Notes on an Antibody Fv Against Ribosomal Protein uS10c

The target was small ribosomal subunit protein uS10c, or possibly one domain of it. The binder was an antibody Fv, a heavy and a light variable domain. Everything said here about structure and binding was computed, not measured, and whether any of these designs really binds is unknown.

Target sequence: MKIRLQIKAYDYRLMNQVCDKICSIVTLTNANLKGPVPLPTRRKIYCVLRSPHVNKDAREHFEIKTYKRLIDIQNSSLQTIDSLKQLNLPAGIDLCVNFI

Starting design: VH: EVQLQESGPSLVKPSQTLSLTCSVTGDSVASDPYSWIRKFPGNKLEYMGYIHYEGDTDYHPSLKSRISITRDTSKNQYYLQLNSVTTEDTATYYCASMLDYVWGAGTTVTVSS VL: DIVLTQSPATLSVTPGDSVSLSCRASQSVSSFFHWYQQKSHESPRLLIKYISTRVSGIPSRFSGSGSGTDFTLSINSVETEDFGMYFCQQDYEEFWTFGGGTKLEIK

Folding the sequences together gives this model.
């Protein structure tokens, strides 16, 4: 069974911690790991006023980066899938699972 | 097993555009991420950029103004374009699979008048 | 970018010698660290992935070790087919980076 994981995060270090956990699960359950492969980072820039009493030159700029990783798991077992289902994801992580 | 093969000109004049093709067999350009990497004289390797299965790309900042990576999923090929080349772009160019860590045979491109 | 520093630049050995190649990262790359071999007129070939996992078909005389920022490729009893260039590579970040290489050559 082949599984493709897409992992999205707003924190690069948090992303890497989750990737390490997934690598550990794959190794412990004797599955084959491919990746993690980085995917393009999305950036969104927002411009807001900090106060209604300040002129437009006092605007704040916010940047949100979304980091993405791709992991393929080959020769996955029911133990591999069960361990991935039990994985506690911290806040700020989005995991998309595709079965192939 | 995935196999990759580069093709294109071996000689390009300065200020012209370098165009290379990577032909992929044993896997799909539409489903996996692929990259371009070059090796300079003196054995320095540089990761240039990549294209993933949705067609999105990202490029190393040092090349971002000059590089374009595209694909043709019907031919199972992806392409490198490097604009405004100089003699410093002389290198062996490789295409590579990012999931399998498999490289093509490489093609040497010389930039000279 | 994460800088990978390989040492030594050149190793001159006789077949049968055992050698170690070093690669140091400018910051931790976790387990996302790999070794390649490139012989003359060939493309790079993956030897070791994720620090210590030997790729299928790679002889057992090759082994990898290390953690964090310091990594070692060991070749136990070098054979004539082993001469060539060796590169380390990280994919901890979005863009891969490579070491400068170690040339393994016959003495």
């Amino acid at each position: 069974m082949k599984i493709r994981l897409q992992i999205k995060a707003y924190d690069y270090r948090l992303m890497n911690q989750v990737c390490d956990k997934i690598c550990s699960i794959v190794t412990l359950t004797n599955a084959n790991l491919k990746g993690p492969v980085p995917l393009p980072t999305r950036r969104k820039i927002y411009c807001v006023l900090r106060s209604p009493h300040v002129n437009k030159d006092a605007r704040e700029h916010f940047e949100i980066k979304t980091y993405k990783r791709l992991i393929d798991i080959q020769n996955s077992s029911l133990q591999t899938i069960d361990s991935l289902k039990q994985l506690n994801l911290p806040a700020g992580i989005d995991l998309c699972v595709n079965f192939i | 097993e995935v196999q990759l093969q580069e093709s294109g000109p071996s000689l390009v004049k300065p200020s012209q555009t370098l165009s290379l093709t990577c032909s992929v067999t044993g896997d799909s350009v539409a489903s996996d991420p692929y990259s371009w990497i070059r090796k300079f004289p003196g054995n320095k390797l540089e990761y240039m950029g990549y294209i993933h299965y949705e067609g999105d790309t990202d490029y190393h900042p040092s090349l971002k103004s000059r590089i374009s990576i595209t694909r043709d999923t019907s031919k199972n090929q992806y392409y490198l374009q490097l604009n405004s080349v100089t003699t410093e772009d002389t290198a062996t160019y490789y295409c590579a699979s990012m999931l399998d860590y498999v490289w093509g045979a490489g093609t040497t491109v010389t930039v000279s008048s | 970018d994460i800088v990978l520093t390989q040492s030594p630049a050149t190793l001159s050995v006789t077949p049968g010698d055992s050698v170690s190649l070093s690669c140091r990262a400018s910051q931790s790359v976790s387990s996302f660290f790999h070794w390649y071999q490139q012989k003359s007129h060939e493309s790079p070939r993956l030897l070791i992935k994720y620090i210590s996992t030997r790729v299928s078909g790679i002889p057992s005389r090759f082994s990898g070790s290390g953690s964090g920022t310091d990594f070692t490729l060991s070749i136990n009893s070098v054979e004539t087919e082993d001469f060539g260039m060796y590169f380390c590579q990280q994919d901890y970040e979005e863009f891969w980076t490579f070491g400068g290489g170690t040339k393994l050559e016959i003495k």

Residues are numbered sequentially along each chain shown. In the starting model the heavy chain covered target strand residues R4, Q6, L70 and D72 and the loop from V37 to P40. Its D32 formed a salt bridge with R4, its D100 another with K34, and its L99 sat against K34, V37, L70 and D72. The light chain covered a helix carrying Y12, N16, C19 and D20, with F32 and Y92 as its main aromatic contacts, while its Y50 reached L33 and G35. Each candidate below carried its edits on the parent, the best design so far. An edit was kept only if the candidate was predicted to beat the parent.

1. Entry for Y92R in the light chain; relative to the parent, predicted binding improved. Position 92 lies in CDR-L3. In the parent, Y92 touched the target's Y12 and N16, hydrogen-bonded to N16, and made backbone hydrogen bonds to Y12 and R69. R92 kept the contact with N16 and formed a salt bridge with D20. Light K49 also gained a hydrogen bond to N32, while light E93 lost its backbone bond to Y12. The likely reason is charge: arginine is positive and D20 negative. Y92R was carried forward.

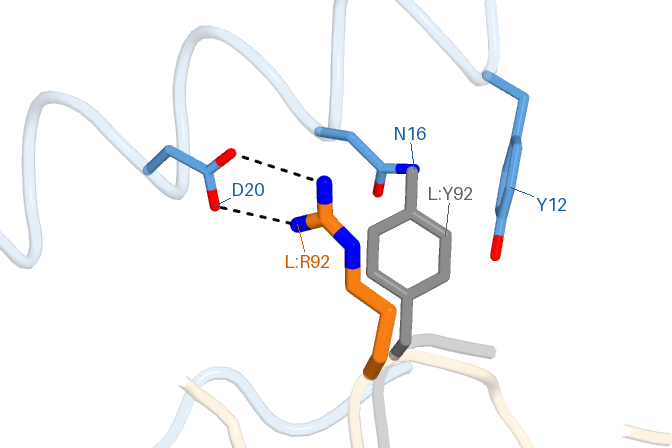
Light-chain Y92R, with the old side chain in gray, the new one in orange and target residues Y12, N16 and D20 in blue. The close-ups each come from a single predicted structure, whose polar contacts are dashed; the text counts only contacts that most of the models share.

2. Binding verdict, S30W/F32D in the light chain: predicted far worse. Both positions are in CDR-L1. S30 had hydrogen-bonded to the target's D20; W30 only leaned against it. F32 had rested on C23 and P36, and D32 kept just a marginal contact with P36. Light K49 lost its bond to N32, and light Y50 its contact with L33. A small, charged aspartate probably replaced the aromatic ring poorly beside C23 and P36, but the two edits were never separated. The parent stayed.

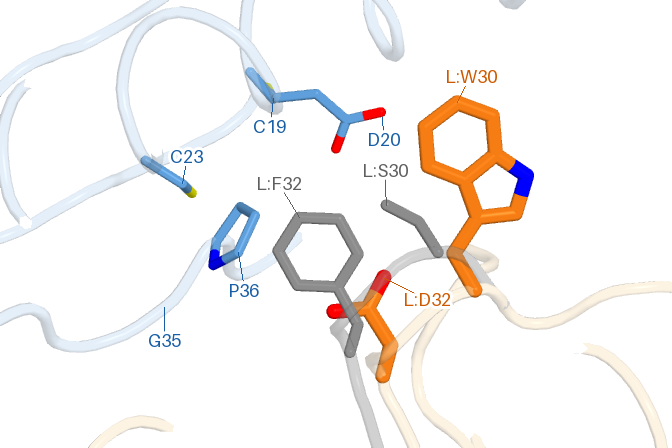
Light-chain S30W/F32D, drawn with target residues C19, D20, C23, G35 and P36.

3. The binder with heavy Y50N and light F32G was predicted to bind less avidly than the parent. Heavy Y50, in CDR-H2, had lain against the target's L39 and P40; N50 kept only a slight contact with P40. Light F32, in CDR-L1, had covered C23 and P36, and G32 had no steady contact at all. The salt bridge from light R92 to D20 also disappeared. Both edits removed aromatic surface, a plausible cause, though their shares cannot be divided. Neither was kept.

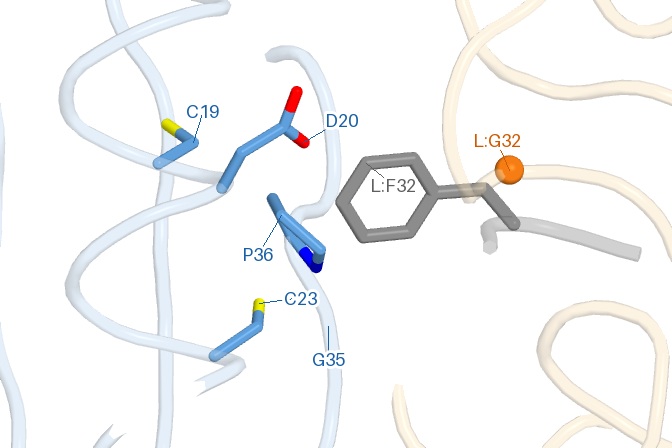
Light-chain F32G, drawn with target residues C19, D20, C23, G35 and P36.

4. Entry for H52D in the heavy chain; relative to the parent, predicted binding improved. Position 52 is in CDR-H2. H52 had touched the target's L39 and P40, whereas D52 touched only P40. Neighboring heavy Y53 gained contacts with L39 and L70. The contacts do not fully explain the gain. One possibility is that a negative charge suited this side of the target, where R42 and K68 are positive, although no salt bridge from D52 was modelled. H52D joined Y92R in the parent.

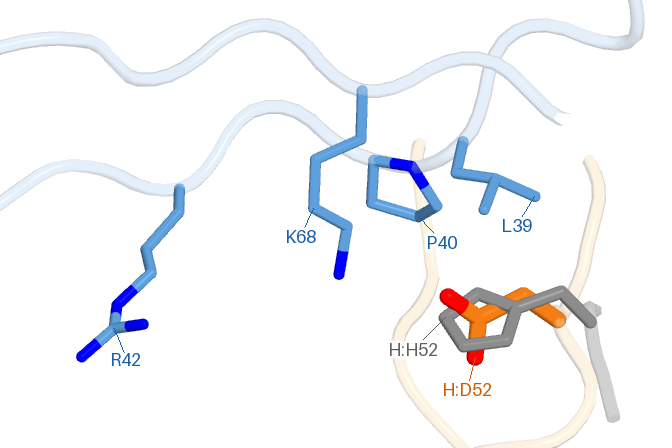
Heavy-chain H52D, drawn with target residues L39, P40, R42 and K68.

5. Binding verdict, E94D in the light chain: predicted about the same. This CDR-L3 residue had rested against the target's P38. The shorter D94 did so too, and added a salt bridge with R69; heavy M98 also came into contact with P38. Since aspartate and glutamate carry the same charge, a small difference is unsurprising, yet the extra salt bridge brought no clear predicted benefit. E94 was retained.

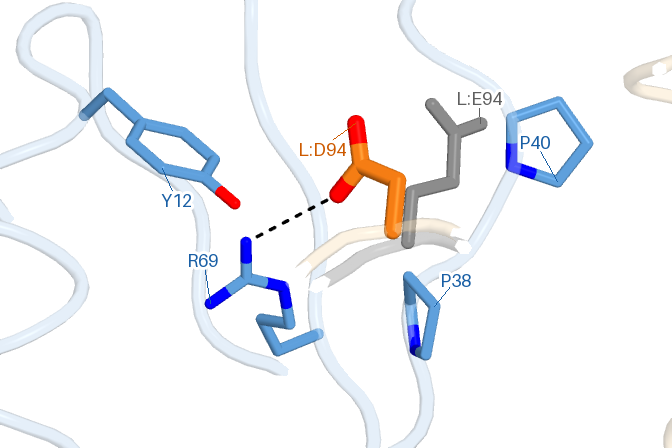
Light-chain E94D, drawn with target residues Y12, P38, P40 and R69.

6. The binder with heavy D100L and light S30P was predicted to bind far less avidly than the parent. D100, in CDR-H3, had formed a salt bridge with the target's K34. L100 still touched K34 but could not pair with its charge, which probably hurt. In CDR-L1, S30 had made only a marginal contact with D20, and P30 made none that was steady. Heavy P33 lost V37 and light F32 lost C23. As the edits came together, the blame cannot be assigned to D100L alone. The parent was unchanged.

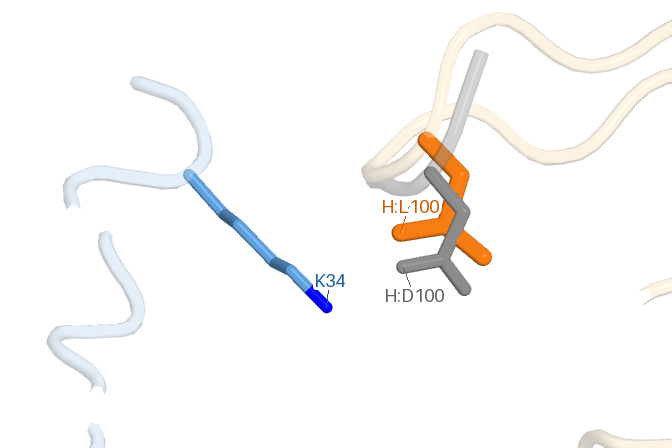
Heavy-chain D100L, drawn with target residue K34.

7. Entry for Y53L in the heavy chain; relative to the parent, predicted binding held about level. Y53, in CDR-H2, had hydrogen-bonded to the target's Q6 and touched L39 and L70. L53 kept only L39, while nearby heavy E54 gained a salt bridge with R42. Leucine is nonpolar and still suited L39, which may be part of why the loss of the other contacts cost so little. Y53 stayed in the parent.

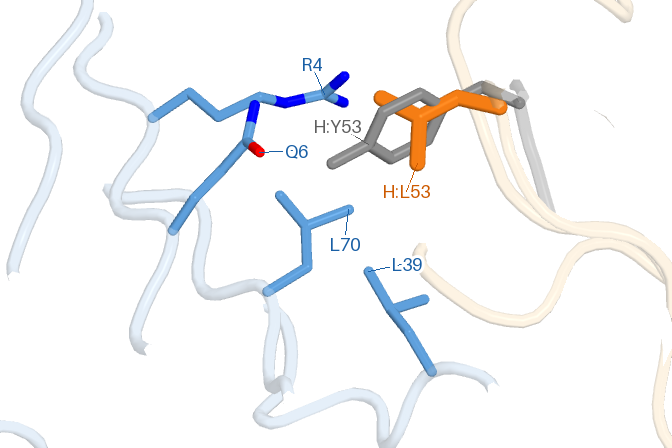
Heavy-chain Y53L, drawn with target residues R4, Q6, L39 and L70.

8. Binding verdict, Y50Q in the light chain: predicted worse. Y50, in CDR-L2, had touched the target's L33 and hydrogen-bonded to the backbone of G35. Q50 kept that hydrogen bond but lost L33. Two new hydrogen bonds appeared elsewhere, from heavy D58 to the backbone of T41 and from the backbone of light R92 to Y12, without rescuing the prediction. Polar glutamine, lacking an aromatic ring, was probably a poorer neighbor for L33. The edit was dropped.

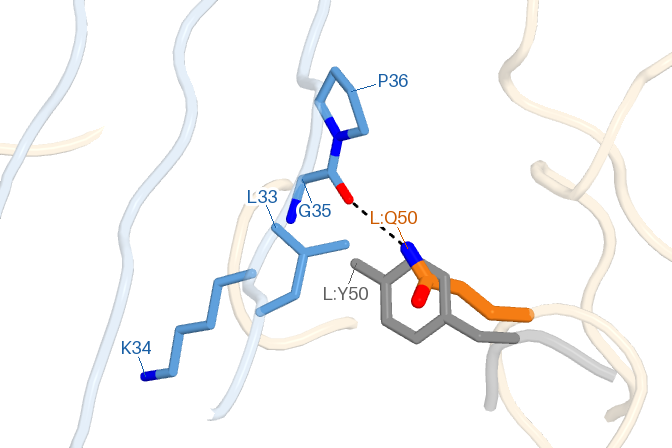
Light-chain Y50Q, drawn with target residues L33, K34, G35 and P36.

9. The binder with heavy M98E was predicted to bind about as avidly as the parent. Position 98 is in CDR-H3, where M98 touched the target's V37. E98 kept that contact, and its new charge found no partner. Heavy Y50 gained a hydrogen bond to the backbone of P38. Glutamate is similar in length to methionine, which may be why the contact survived. M98 remained.

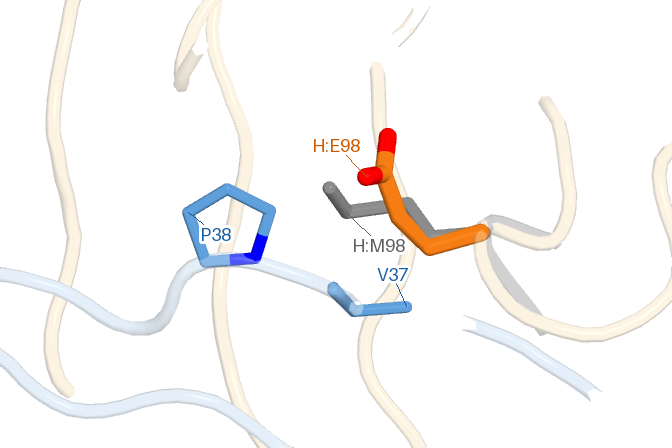
Heavy-chain M98E, drawn with target residues V37 and P38.

10. Entry for L99Y in the heavy chain; relative to the parent, predicted binding became far worse. L99, in CDR-H3, had touched the target's K34, V37, L70 and D72. Y99 kept all four, added G35, and hydrogen-bonded to both the side chain and backbone of D72. Its neighbors fared less well: heavy P33 lost L70, heavy Y53 lost L39 and light F32 lost C23. The larger tyrosine may have disturbed the fit around it, so a richer set of contacts at one residue did not mean a better candidate. L99 was kept.

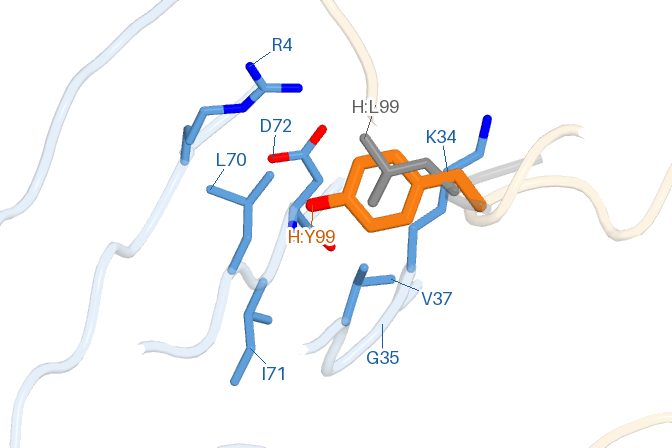
Heavy-chain L99Y, drawn with target residues R4, K34, G35, V37, L70, I71 and D72.

11. Binding verdict, D91T/E93S in the light chain: predicted better. Both positions are in CDR-L3, and both were marginal before and after: residue 91 near the target's P36, residue 93 near Y12 and P38. The visible change was at light W96, which gained V37 and P38, while light E94 lost P38. Removing two negative charges may have helped the loop settle, but the contacts do not prove it, nor show which edit mattered. Both were carried forward together.

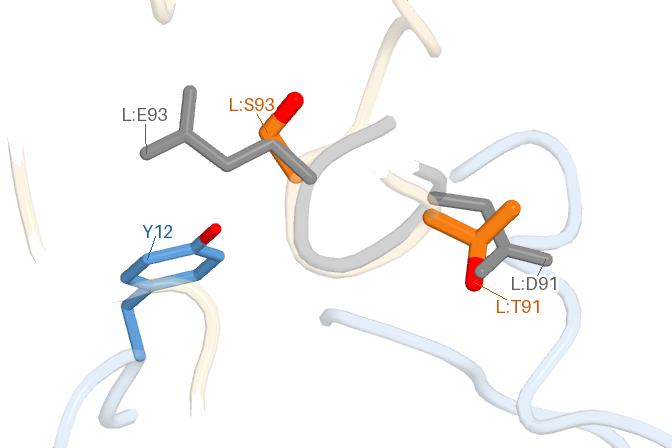
Light-chain D91T/E93S, drawn with target residue Y12.

12. The binder with light E94D was predicted to bind about as avidly as the parent. This CDR-L3 edit was now tried beside T91 and S93. E94 had a salt bridge with the target's R69, and D94 kept it. Heavy E54 also gained a salt bridge with R42. The preserved negative charge probably accounts for the similar result. E94 stayed.

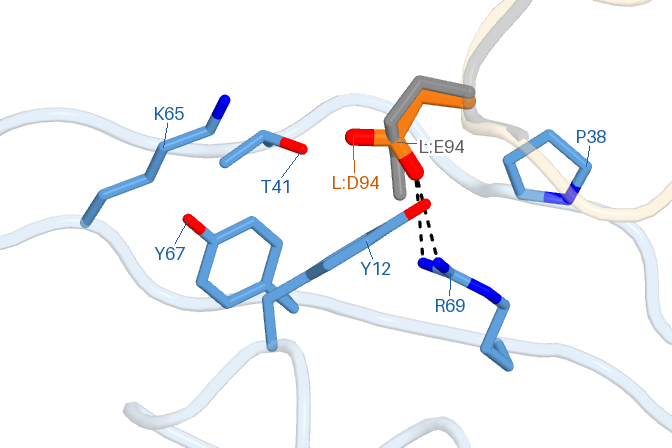
Light-chain E94D, drawn with target residues Y12, P38, T41, K65, Y67 and R69.

13. Entry for heavy Y101L and light I51A; relative to the parent, predicted binding was about unchanged. Y101, in CDR-H3, had only grazed the target's G35, and L101 had no steady contact. In CDR-L2, neither I51 nor A51 touched the target steadily. With so little contact to lose, a small effect makes sense. Neither edit was adopted.

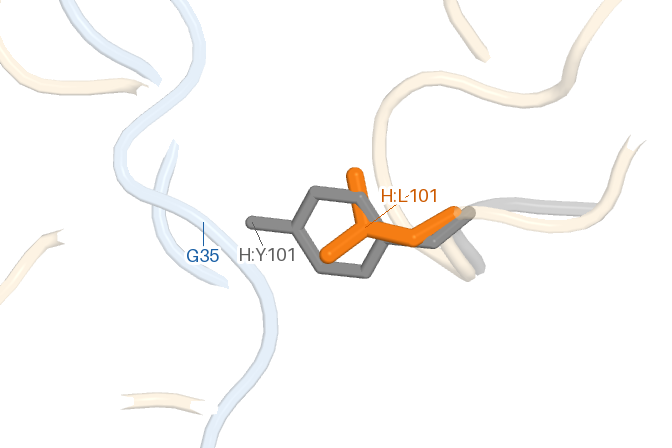
Heavy-chain Y101L, drawn with target residue G35.

14. Binding verdict, Y53W in the heavy chain: predicted worse. Y53, in CDR-H2, had hydrogen-bonded to the target's Q6 and touched L39 and L70. W53 touched all three but lost the hydrogen bond. That loss alone is a weak explanation, because Y53L lost it too and stayed about level. Tryptophan's greater size may have disturbed its surroundings: heavy P33 lost V37 and L39, and heavy Y50 lost its contact with P38, though it gained a hydrogen bond to that residue's backbone. Y53 was kept.

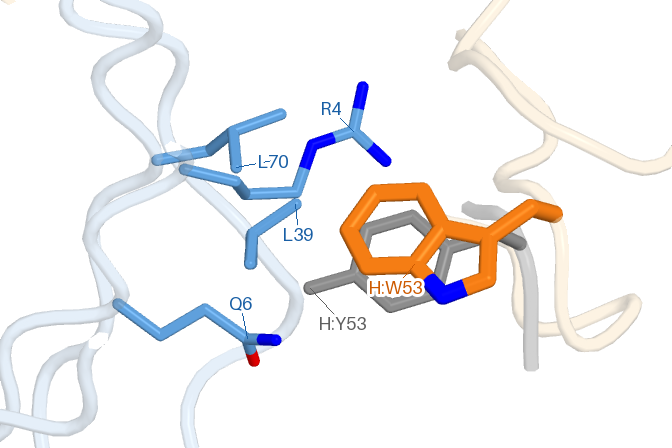
Heavy-chain Y53W, drawn with target residues R4, Q6, L39 and L70.

15. The binder with heavy D52N and light Y50N was predicted to bind far less avidly than the parent. In CDR-H2, D52 had touched the target's P40; N52 touched L39 instead. In CDR-L2, Y50 had covered L33 and G35 and hydrogen-bonded to the backbone of G35, while N50 kept only a faint contact with L33. Heavy D58 also lost P40. Asparagine supplied neither aspartate's charge nor tyrosine's ring, a likely handicap, but the two effects cannot be separated. Both edits were left out.

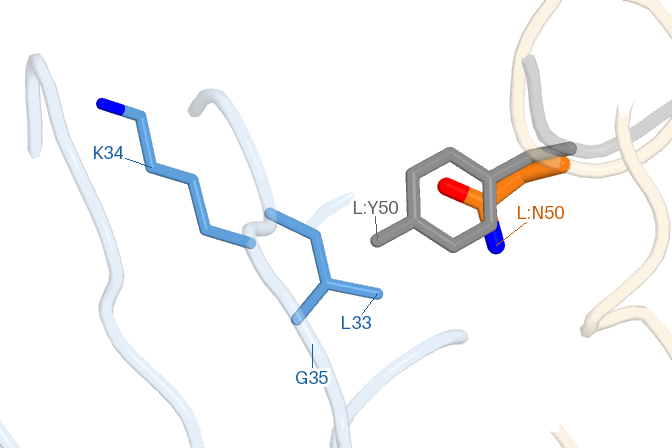
Light-chain Y50N, drawn with target residues L33, K34 and G35.

The best design overall was therefore the parent that came out of candidate 11. It carried heavy H52D and light Y92R, D91T and E93S, and was predicted to bind far better than the starting design.

Final design: VH: EVQLQESGPSLVKPSQTLSLTCSVTGDSVASDPYSWIRKFPGNKLEYMGYIDYEGDTDYHPSLKSRISITRDTSKNQYYLQLNSVTTEDTATYYCASMLDYVWGAGTTVTVSS VL: DIVLTQSPATLSVTPGDSVSLSCRASQSVSSFFHWYQQKSHESPRLLIKYISTRVSGIPSRFSGSGSGTDFTLSINSVETEDFGMYFCQQTRSEFWTFGGGTKLEIK

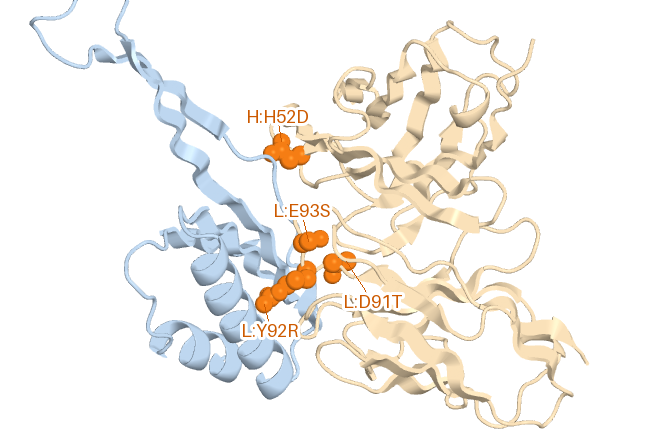
The whole final complex, with the target in pale blue, the binder in pale orange and the side chains that differ from the start as orange spheres.

What does this target want from a binder? The predictions favor matching its charges. Arginine at light 92 suited D20, and an acidic residue at light 94 suited R69, with aspartate and glutamate about equal. Heavy D32 and D100 paired with R4 and K34 in the final model; D32 was never varied, and D100 was tested only alongside another edit. Aspartate at heavy 52 was favored over histidine, and the poor showing of asparagine there fits a need for charge, though it came with a second edit.

The predictions also favor well-fitted nonpolar and aromatic surface. Light Y50 should stay aromatic against L33 and G35: glutamine alone was worse. Light F32 and heavy Y50 probably matter in the same way, on the evidence of paired edits only. Heavy 99 wants leucine rather than the larger tyrosine. Heavy 53 tolerates tyrosine or leucine, but not tryptophan as well. Heavy 98 accepts methionine or glutamate.

What to avoid, then, is stripping the aromatic contacts, giving up a charge that has a partner, or forcing bulk into a spot already filled. A new contact is worth little if its neighbors lose theirs.